# Shaping a nanobody against thioredoxin peroxidase

The starting design is a nanobody of 117 residues that sets its three binding loops, CDR1, CDR2 and CDR3, against the helices and strands of thioredoxin peroxidase. All structures here are modeled, and every binding outcome is a prediction drawn from them rather than a measurement.

Target sequence: MSHTAPDFKAQAVLDQEFVEVSLSKYRGKYVVLFFYPLDFTFVCPTEITAFSDRYKEFADMNTEVLGVSVDSQFSHLAWIQTDRKEGGLGDLAYPLVADLKKEISQAYGVLSPEGIALRGLYIIDKEGVIQASHASSPQ

Starting nanobody: DVQLVESGGGVVQPGGSLRLSCVASGYTFRFLIMGWYRQAPGKEREKVAHILLKDLTSYADSAKGRFTISRDESKNTVYLQMNSLRPEDTAAYYCRASPFFSSDVYWGQGTLVTVSS

Backbone model:
């Protein structure tokens, strides 16, 4: 059974600017929503940058990408301003959403006991319904 | 590893039709972005179409209106229906798969399509 993706409204970073995003803003397009643990961690940023490098594939399919972690929009900005050679992301083609209150990660069931997001990926259709998901189990 | 087996290539006259098939194995099919690429002699390999799930598709400009990509989840198979074929569609056609959760890309061995009178 497909379920309506939990809506949210949060600060994000896109194009070096702070913006407010909501999931419902993307009705009429598919959304790839992915969760990662923390900015500036030992976790390899390869998947995050791969989504940016592959962004044209998604855009050609009328699909937007949103990345989510529990870090603030200020941490996200600093991370995209750091070169990939120095452990940063560089500019990204899609927003990084600040789940500072952890409500988004909690609603999607990916918030770990340590207070960070487990890796999770959701494909959300034009009506806001989850059509596919892949997430680590906290259990 | 994903394994891809194409079929359906052949020789056809201009204006004709062919349906290519590609059977995927070695990964959960619904999580694969499937696609078709082609390479004419002396040219770079180019995208023809991609598909994710049942209806998330994209097409190269040269394919729009003539080619349709589709998939059958029960057979782990992606199809390319090619209509109104032209001599410039002559190429080796390759099935492509990319797991949604990675940047890996897998290719089939290719199937030859020749459009000539």

Residues are numbered sequentially along each chain, not by an antibody scheme, and changes always refer to the binder.

In CDR3, F100 and F101 cover a nonpolar patch formed by target V32, F58, L121, I123 and H134. In CDR2, L52 and L56 lie against target I123, Y30 and M61, while D55 hydrogen-bonds to that tyrosine. A target helix supplies charged partners: its R54 hydrogen-bonds to binder S98 and S102, and its E57 and D60 form salt bridges with binder R96 and K47, respectively.

## The nonpolar patch and its borders

Round 1 makes F100→L/F101→V, which is predicted to boost binding greatly. Binder L100 keeps the phenylalanine's partners and adds a backbone hydrogen bond to target R54. Binder V101 trades target H134 for E47 and F51, while retaining L121. Binder F31 also gains contact with target L121 and I123, suggesting that the smaller side chains let the loops settle together on the patch. This variant becomes the current lead.

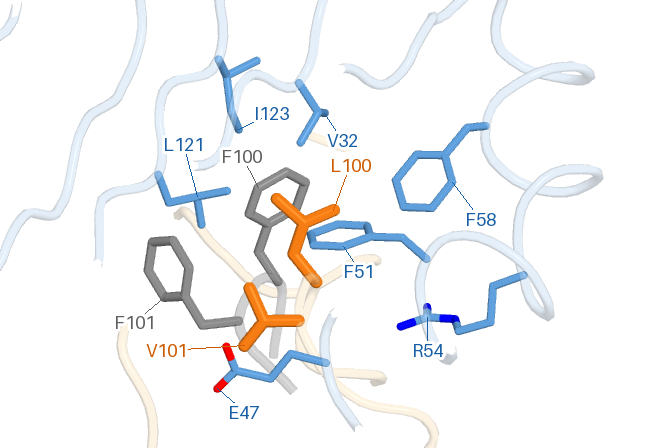
F100→L/F101→V near target F51, F58, L121 and I123, with old side chains in gray, new ones in orange and target residues in blue. Here and below, any dashes link polar atoms that lie close in one sampled model; only those that persist from model to model count as bonds in the text.

In round 2, I33→L/L53→F is predicted to diminish binding sharply. Binder position 33 slips from target F58 toward E57, and F53 merely keeps the leucine's contact with target I123. Binder L100 loses target L121 and I123, and the salt bridge to target D60 disappears. The new shapes may disturb the seating of CDR3, and both are discarded.

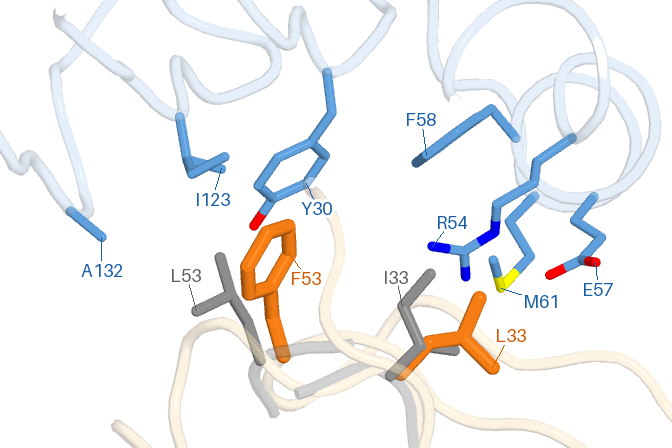
I33→L/L53→F beside target E57, F58, M61 and I123.

Round 3 brings L56→A/S98→L, predicted to be very helpful. Binder A56 still touches target Y30 but leaves M61, which binder H50 now reaches. Binder L98 packs against target R54 in place of the serine's hydrogen bond, a reasonable pairing because much of an arginine side chain is hydrocarbon. Binder L100 gives up its backbone bond to that arginine but gains target F51. Either change could be responsible, and both enter the current lead.

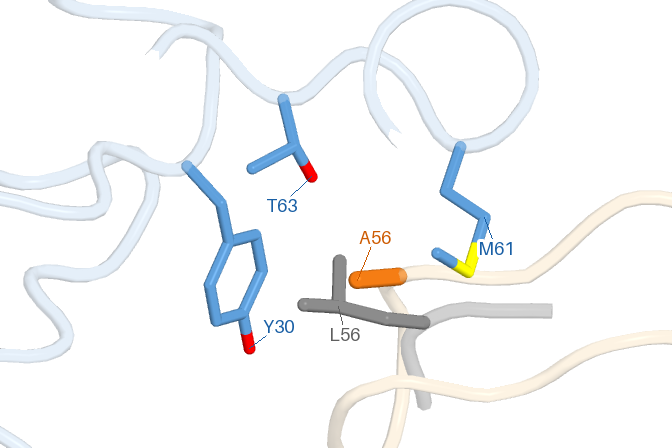
L56→A among target Y30, M61 and T63.

## CDR1 and the ends of the CDR3 contact

R30→S/S103→A, in round 4, is predicted to be harmless, leaving binding about the same. Binder S30 only grazes the target, where the arginine had bonded to the backbone of target Q131. Binder A103 preserves the hydrogen bond to target R54, which uses the binder's main chain. Neither original side chain seems essential, but the current lead stays unchanged.

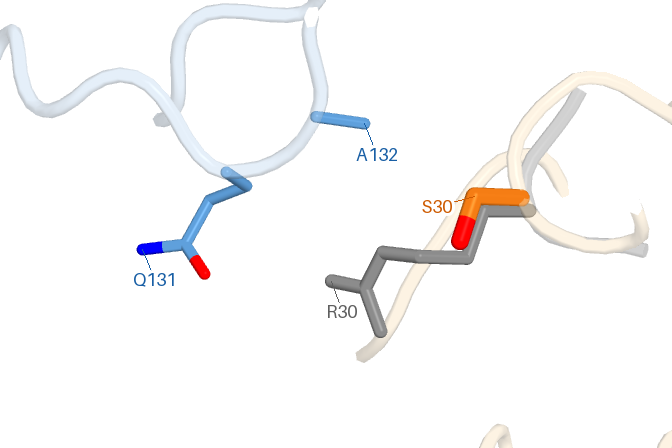
R30→S next to target Q131 and A132.

Round 5 combines F31→I/A56→I/T57→A/L98→Y and is predicted to be very harmful. Binder F31 had spanned target L121, I123, A132, S133 and H134, whereas isoleucine reaches only I123 and A132. Binder I56 adds target M61, position 57 remains marginal, and Y98 gains a hydrogen bond to target E57, while binder D55 loses its bond to target Y30. Reduced coverage of the strands is one plausible cost among several. The set is dropped.

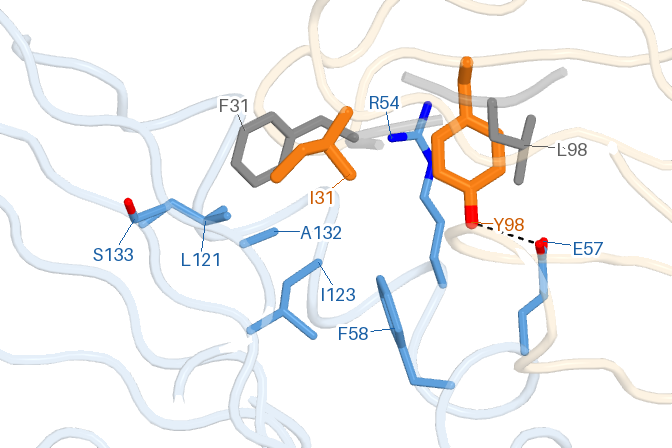
F31→I/L98→Y with target R54, E57, L121, I123 and A132.

## The middle of CDR3

With L98→E/L100→S, round 6 is predicted to diminish binding severely. The variant has no reliable modeled position on the target, so its contacts cannot be read. Glutamate might seem a natural partner for target R54, but target E57 is also close, and serine cannot fill the hydrophobic space that binder L100 occupied. Both leucines stay.

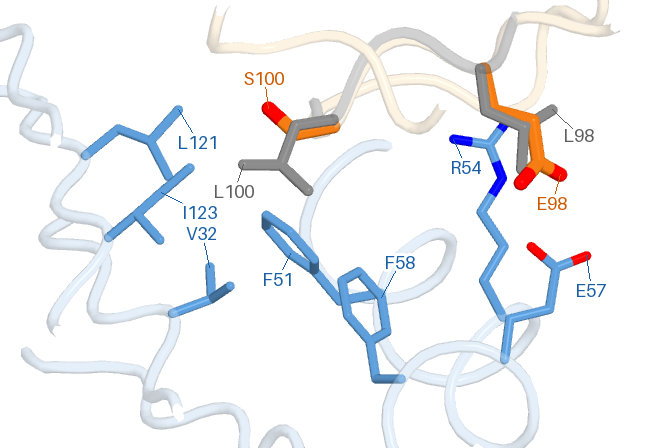
L98→E/L100→S laid onto the earlier design's pose, near target F51, R54, F58 and L121.

Round 7 tries R30→T/L52→V/L98→T/L100→N, also predicted to be very harmful, and is not kept. Again no dependable complex emerges. As in round 6, polar residues replace both CDR3 leucines, which suggests that hydrophobic packing here anchors the binder. Neither round separates the two positions, and this one also shortens binder L52, which had touched target M61 and I123.

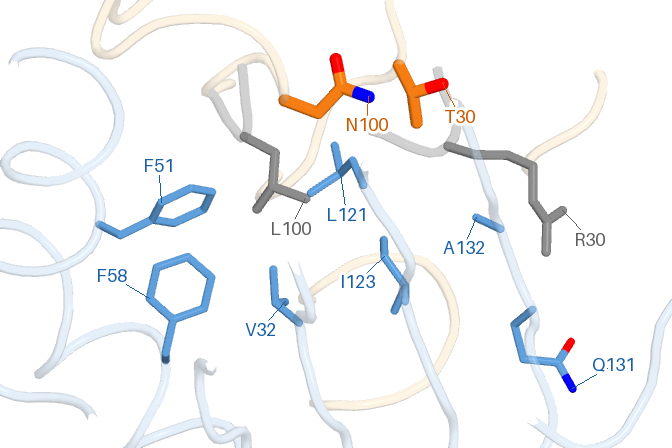
R30→T/L100→N superimposed on the earlier design's pose, with target F58, L121, I123 and Q131.

For round 8, R30→S/L53→I/V101→M/S103→A is predicted to boost binding. The longer, flexible M101 reaches target E47 as well as F51 and L121. Binder I53 lets go of target I123 but holds Y30 and Q131, and neighboring binder K54 now packs against target Q131. The gain comes despite losing the salt bridge to target D60. Since the changes at 30 and 103 were neutral together in round 4, those at 53 and 101 are the likelier contributors. All four pass into the current lead.

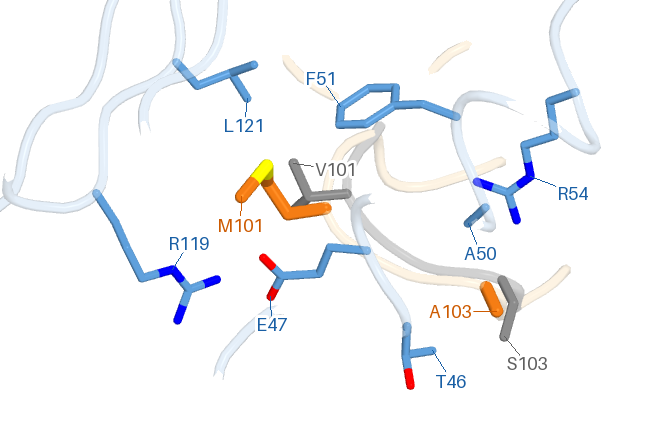
V101→M/S103→A by target E47, F51, R54 and L121.

## Around target Y30 and M61

Round 9 introduces S30→R/I33→L/I53→R/A56→V, which is predicted to diminish binding substantially. Binder R30 only brushes the surface, L33 keeps the same partners, R53 exchanges target Q131 for I123, and V56 adds target M61. Nearby, binder H50 loses its hydrogen bond to target E57, and binder L52 loses target T63 and I123. CDR2 appears to be nudged out of place, so the changes are set aside.

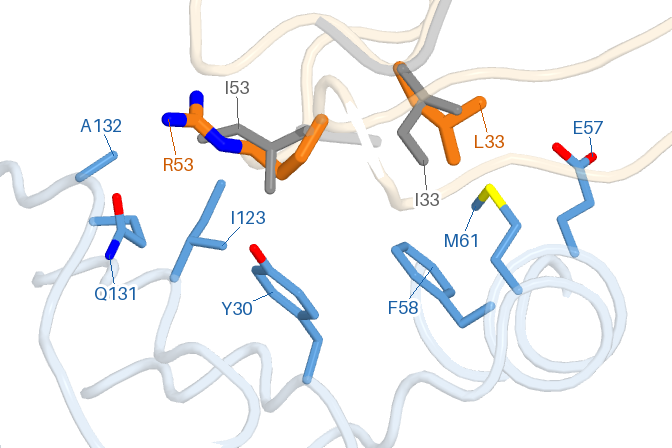
I33→L/I53→R near target Y30, F58, M61, I123 and Q131.

A strongly harmful effect is predicted for L52→I/D55→Y in round 10. Binder D55 had both a hydrogen bond to target Y30 and a salt bridge to target K126, and tyrosine replaces these with packing on Y30 alone. Binder I52 misses target T63, while binder K54 separates from target Q131. The loss of these polar links probably matters, and the current lead stands.

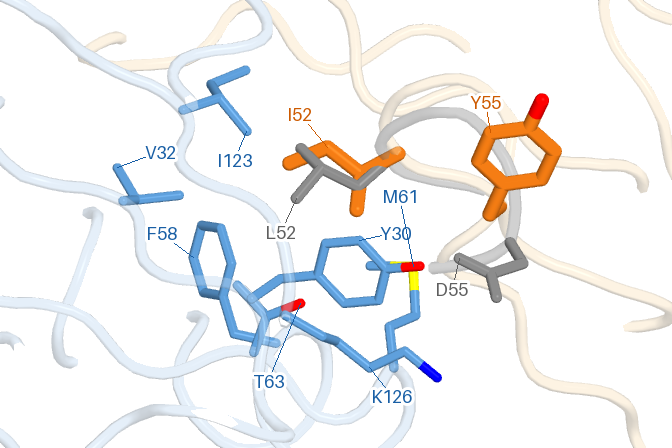
L52→I/D55→Y with target Y30, M61, T63 and K126.

In round 11, A56→V/A103→L is predicted to reduce binding heavily and is dropped. Binder L103 finds target A50 and F51 but forfeits its backbone bond to target R54, and binder R96 ends up near that like-charged arginine. Binder V56 touches target M61, with the same loss of bonding to target E57 and packing on T63 seen in round 9. That repetition suggests the valine crowds CDR2.

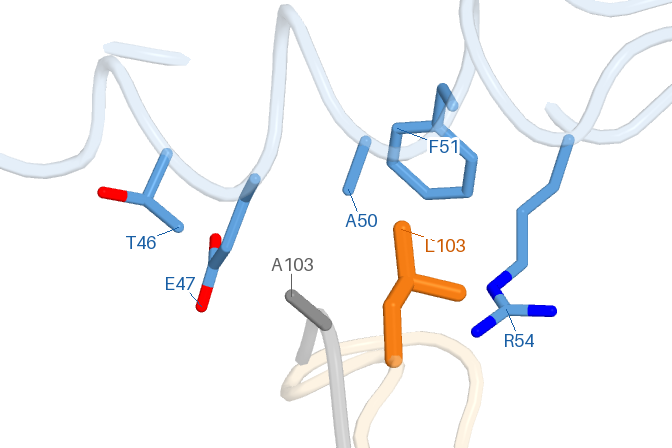
A103→L beside target A50, F51 and R54.

Round 12 pairs I33→F/A56→E, predicted to be very harmful. Binder E56 forms a salt bridge with target K126, but binder D55 loses its own, so the bridge is only transferred. Binder F33 contacts target E57 instead of F58, and binder H50 no longer bonds to that glutamate. The ring may be too bulky here. Neither change is retained.

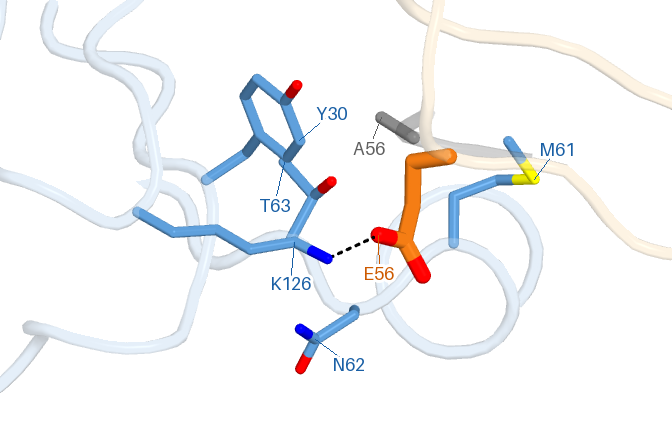
A56→E near target Y30, M61 and K126.

## Along the helix and neighboring strands

L52→W/L98→M/P99→L/M101→F, in round 13, is predicted to diminish binding markedly. Binder W52 adds target V32, and M98 adds target E57. However, binder positions 99 and 104 both lose backbone bonds to target R54, and F101 returns to target L121 and H134, abandoning E47 and F51. Proline may have held CDR3 in the shape that surrounds the arginine, though its effect is not isolated. The current lead is kept.

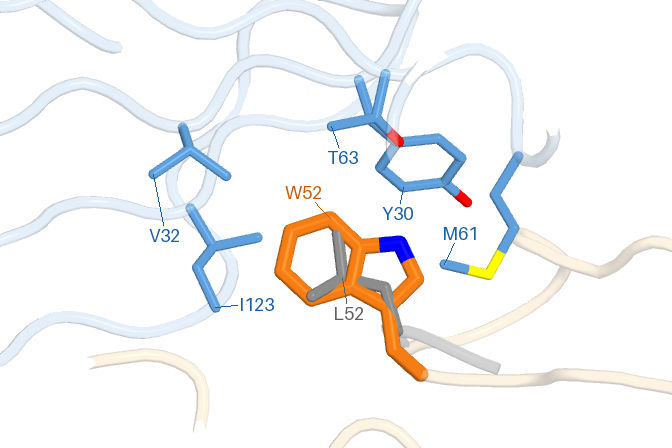
L52→W among target V32, M61, T63 and I123.

Round 14 makes A56→F/R96→K, with a very harmful predicted effect. Binder K96 scarcely reaches target E57, so keeping the positive charge does not keep the salt bridge. Binder F56 extends to target I123 and D125, while binder I53 loses target Y30 and binder D55 loses target K126. Lost charge pairing and crowding could both contribute, and the pair is discarded.

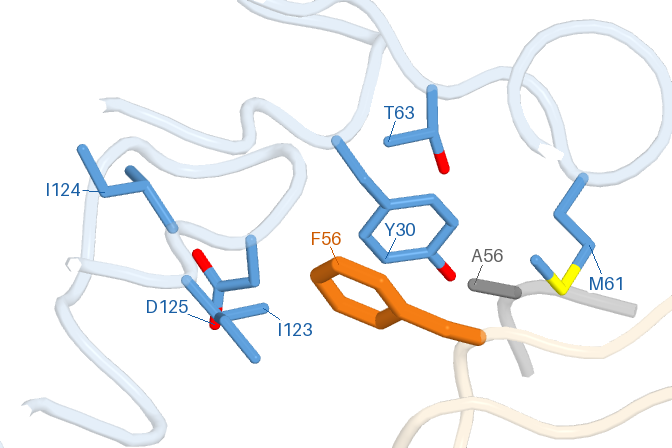
A56→F alongside target Y30, I123 and D125.

In round 15, I33→Y/A56→L is predicted to diminish binding greatly and is not adopted. Binder Y33 gains a hydrogen bond to target E57 but leaves F58. Binder L56 regains target M61, while binder L52 loses both that methionine and target T63. The larger residues seem to gain contacts at a neighbor's expense.

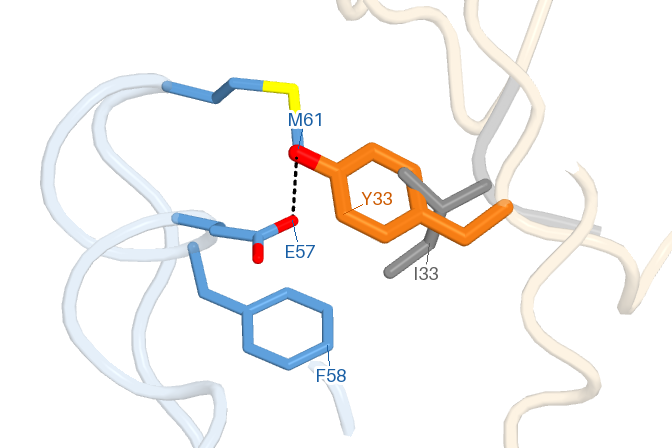
I33→Y next to target E57, F58 and M61.

## The resulting interface

The best design comes from round 8 and carries R30→S/L53→I/L56→A/S98→L/F100→L/F101→M/S103→A. Its interface is modeled with confidence, and it is predicted to bind far better than the start.

Final nanobody: DVQLVESGGGVVQPGGSLRLSCVASGYTFSFLIMGWYRQAPGKEREKVAHILIKDATSYADSAKGRFTISRDESKNTVYLQMNSLRPEDTAAYYCRALPLMSADVYWGQGTLVTVSS

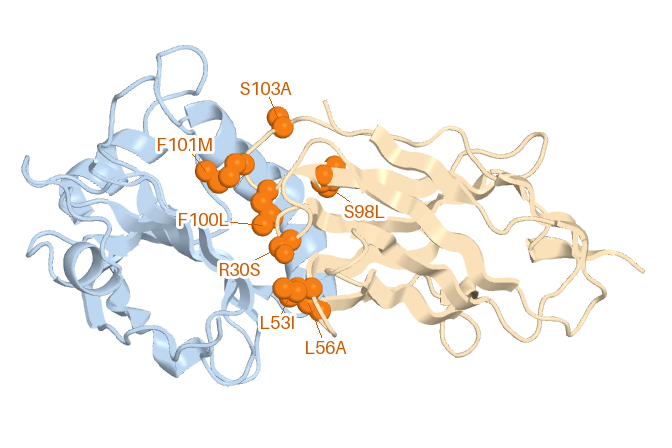
The final complex, with the target in pale blue, the binder in pale orange and side chains that differ from the start as orange spheres.

The predictions favor hydrophobic coverage of target F51, F58, L121 and I123, with leucine at binder position 100, methionine at 101, a broad ring at 31 and isoleucine at 33. Target R54 is best met by binder L98 and by backbone hydrogen bonds from binder P99 and residues 102 to 104. Around this center, the favored design pairs binder R96 and H50 with target E57, and binder D55 with target Y30 and K126, while binder L52 and I53 pack beside a small A56. The salt bridge to target D60 and the arginine at binder position 30 appear dispensable.

Since changes always came in groups, the cautions are inferences. The predictions argue against making binder positions 98 and 100 polar, enlarging 56 or 103, replacing I33, and accepting a new contact that displaces an existing one.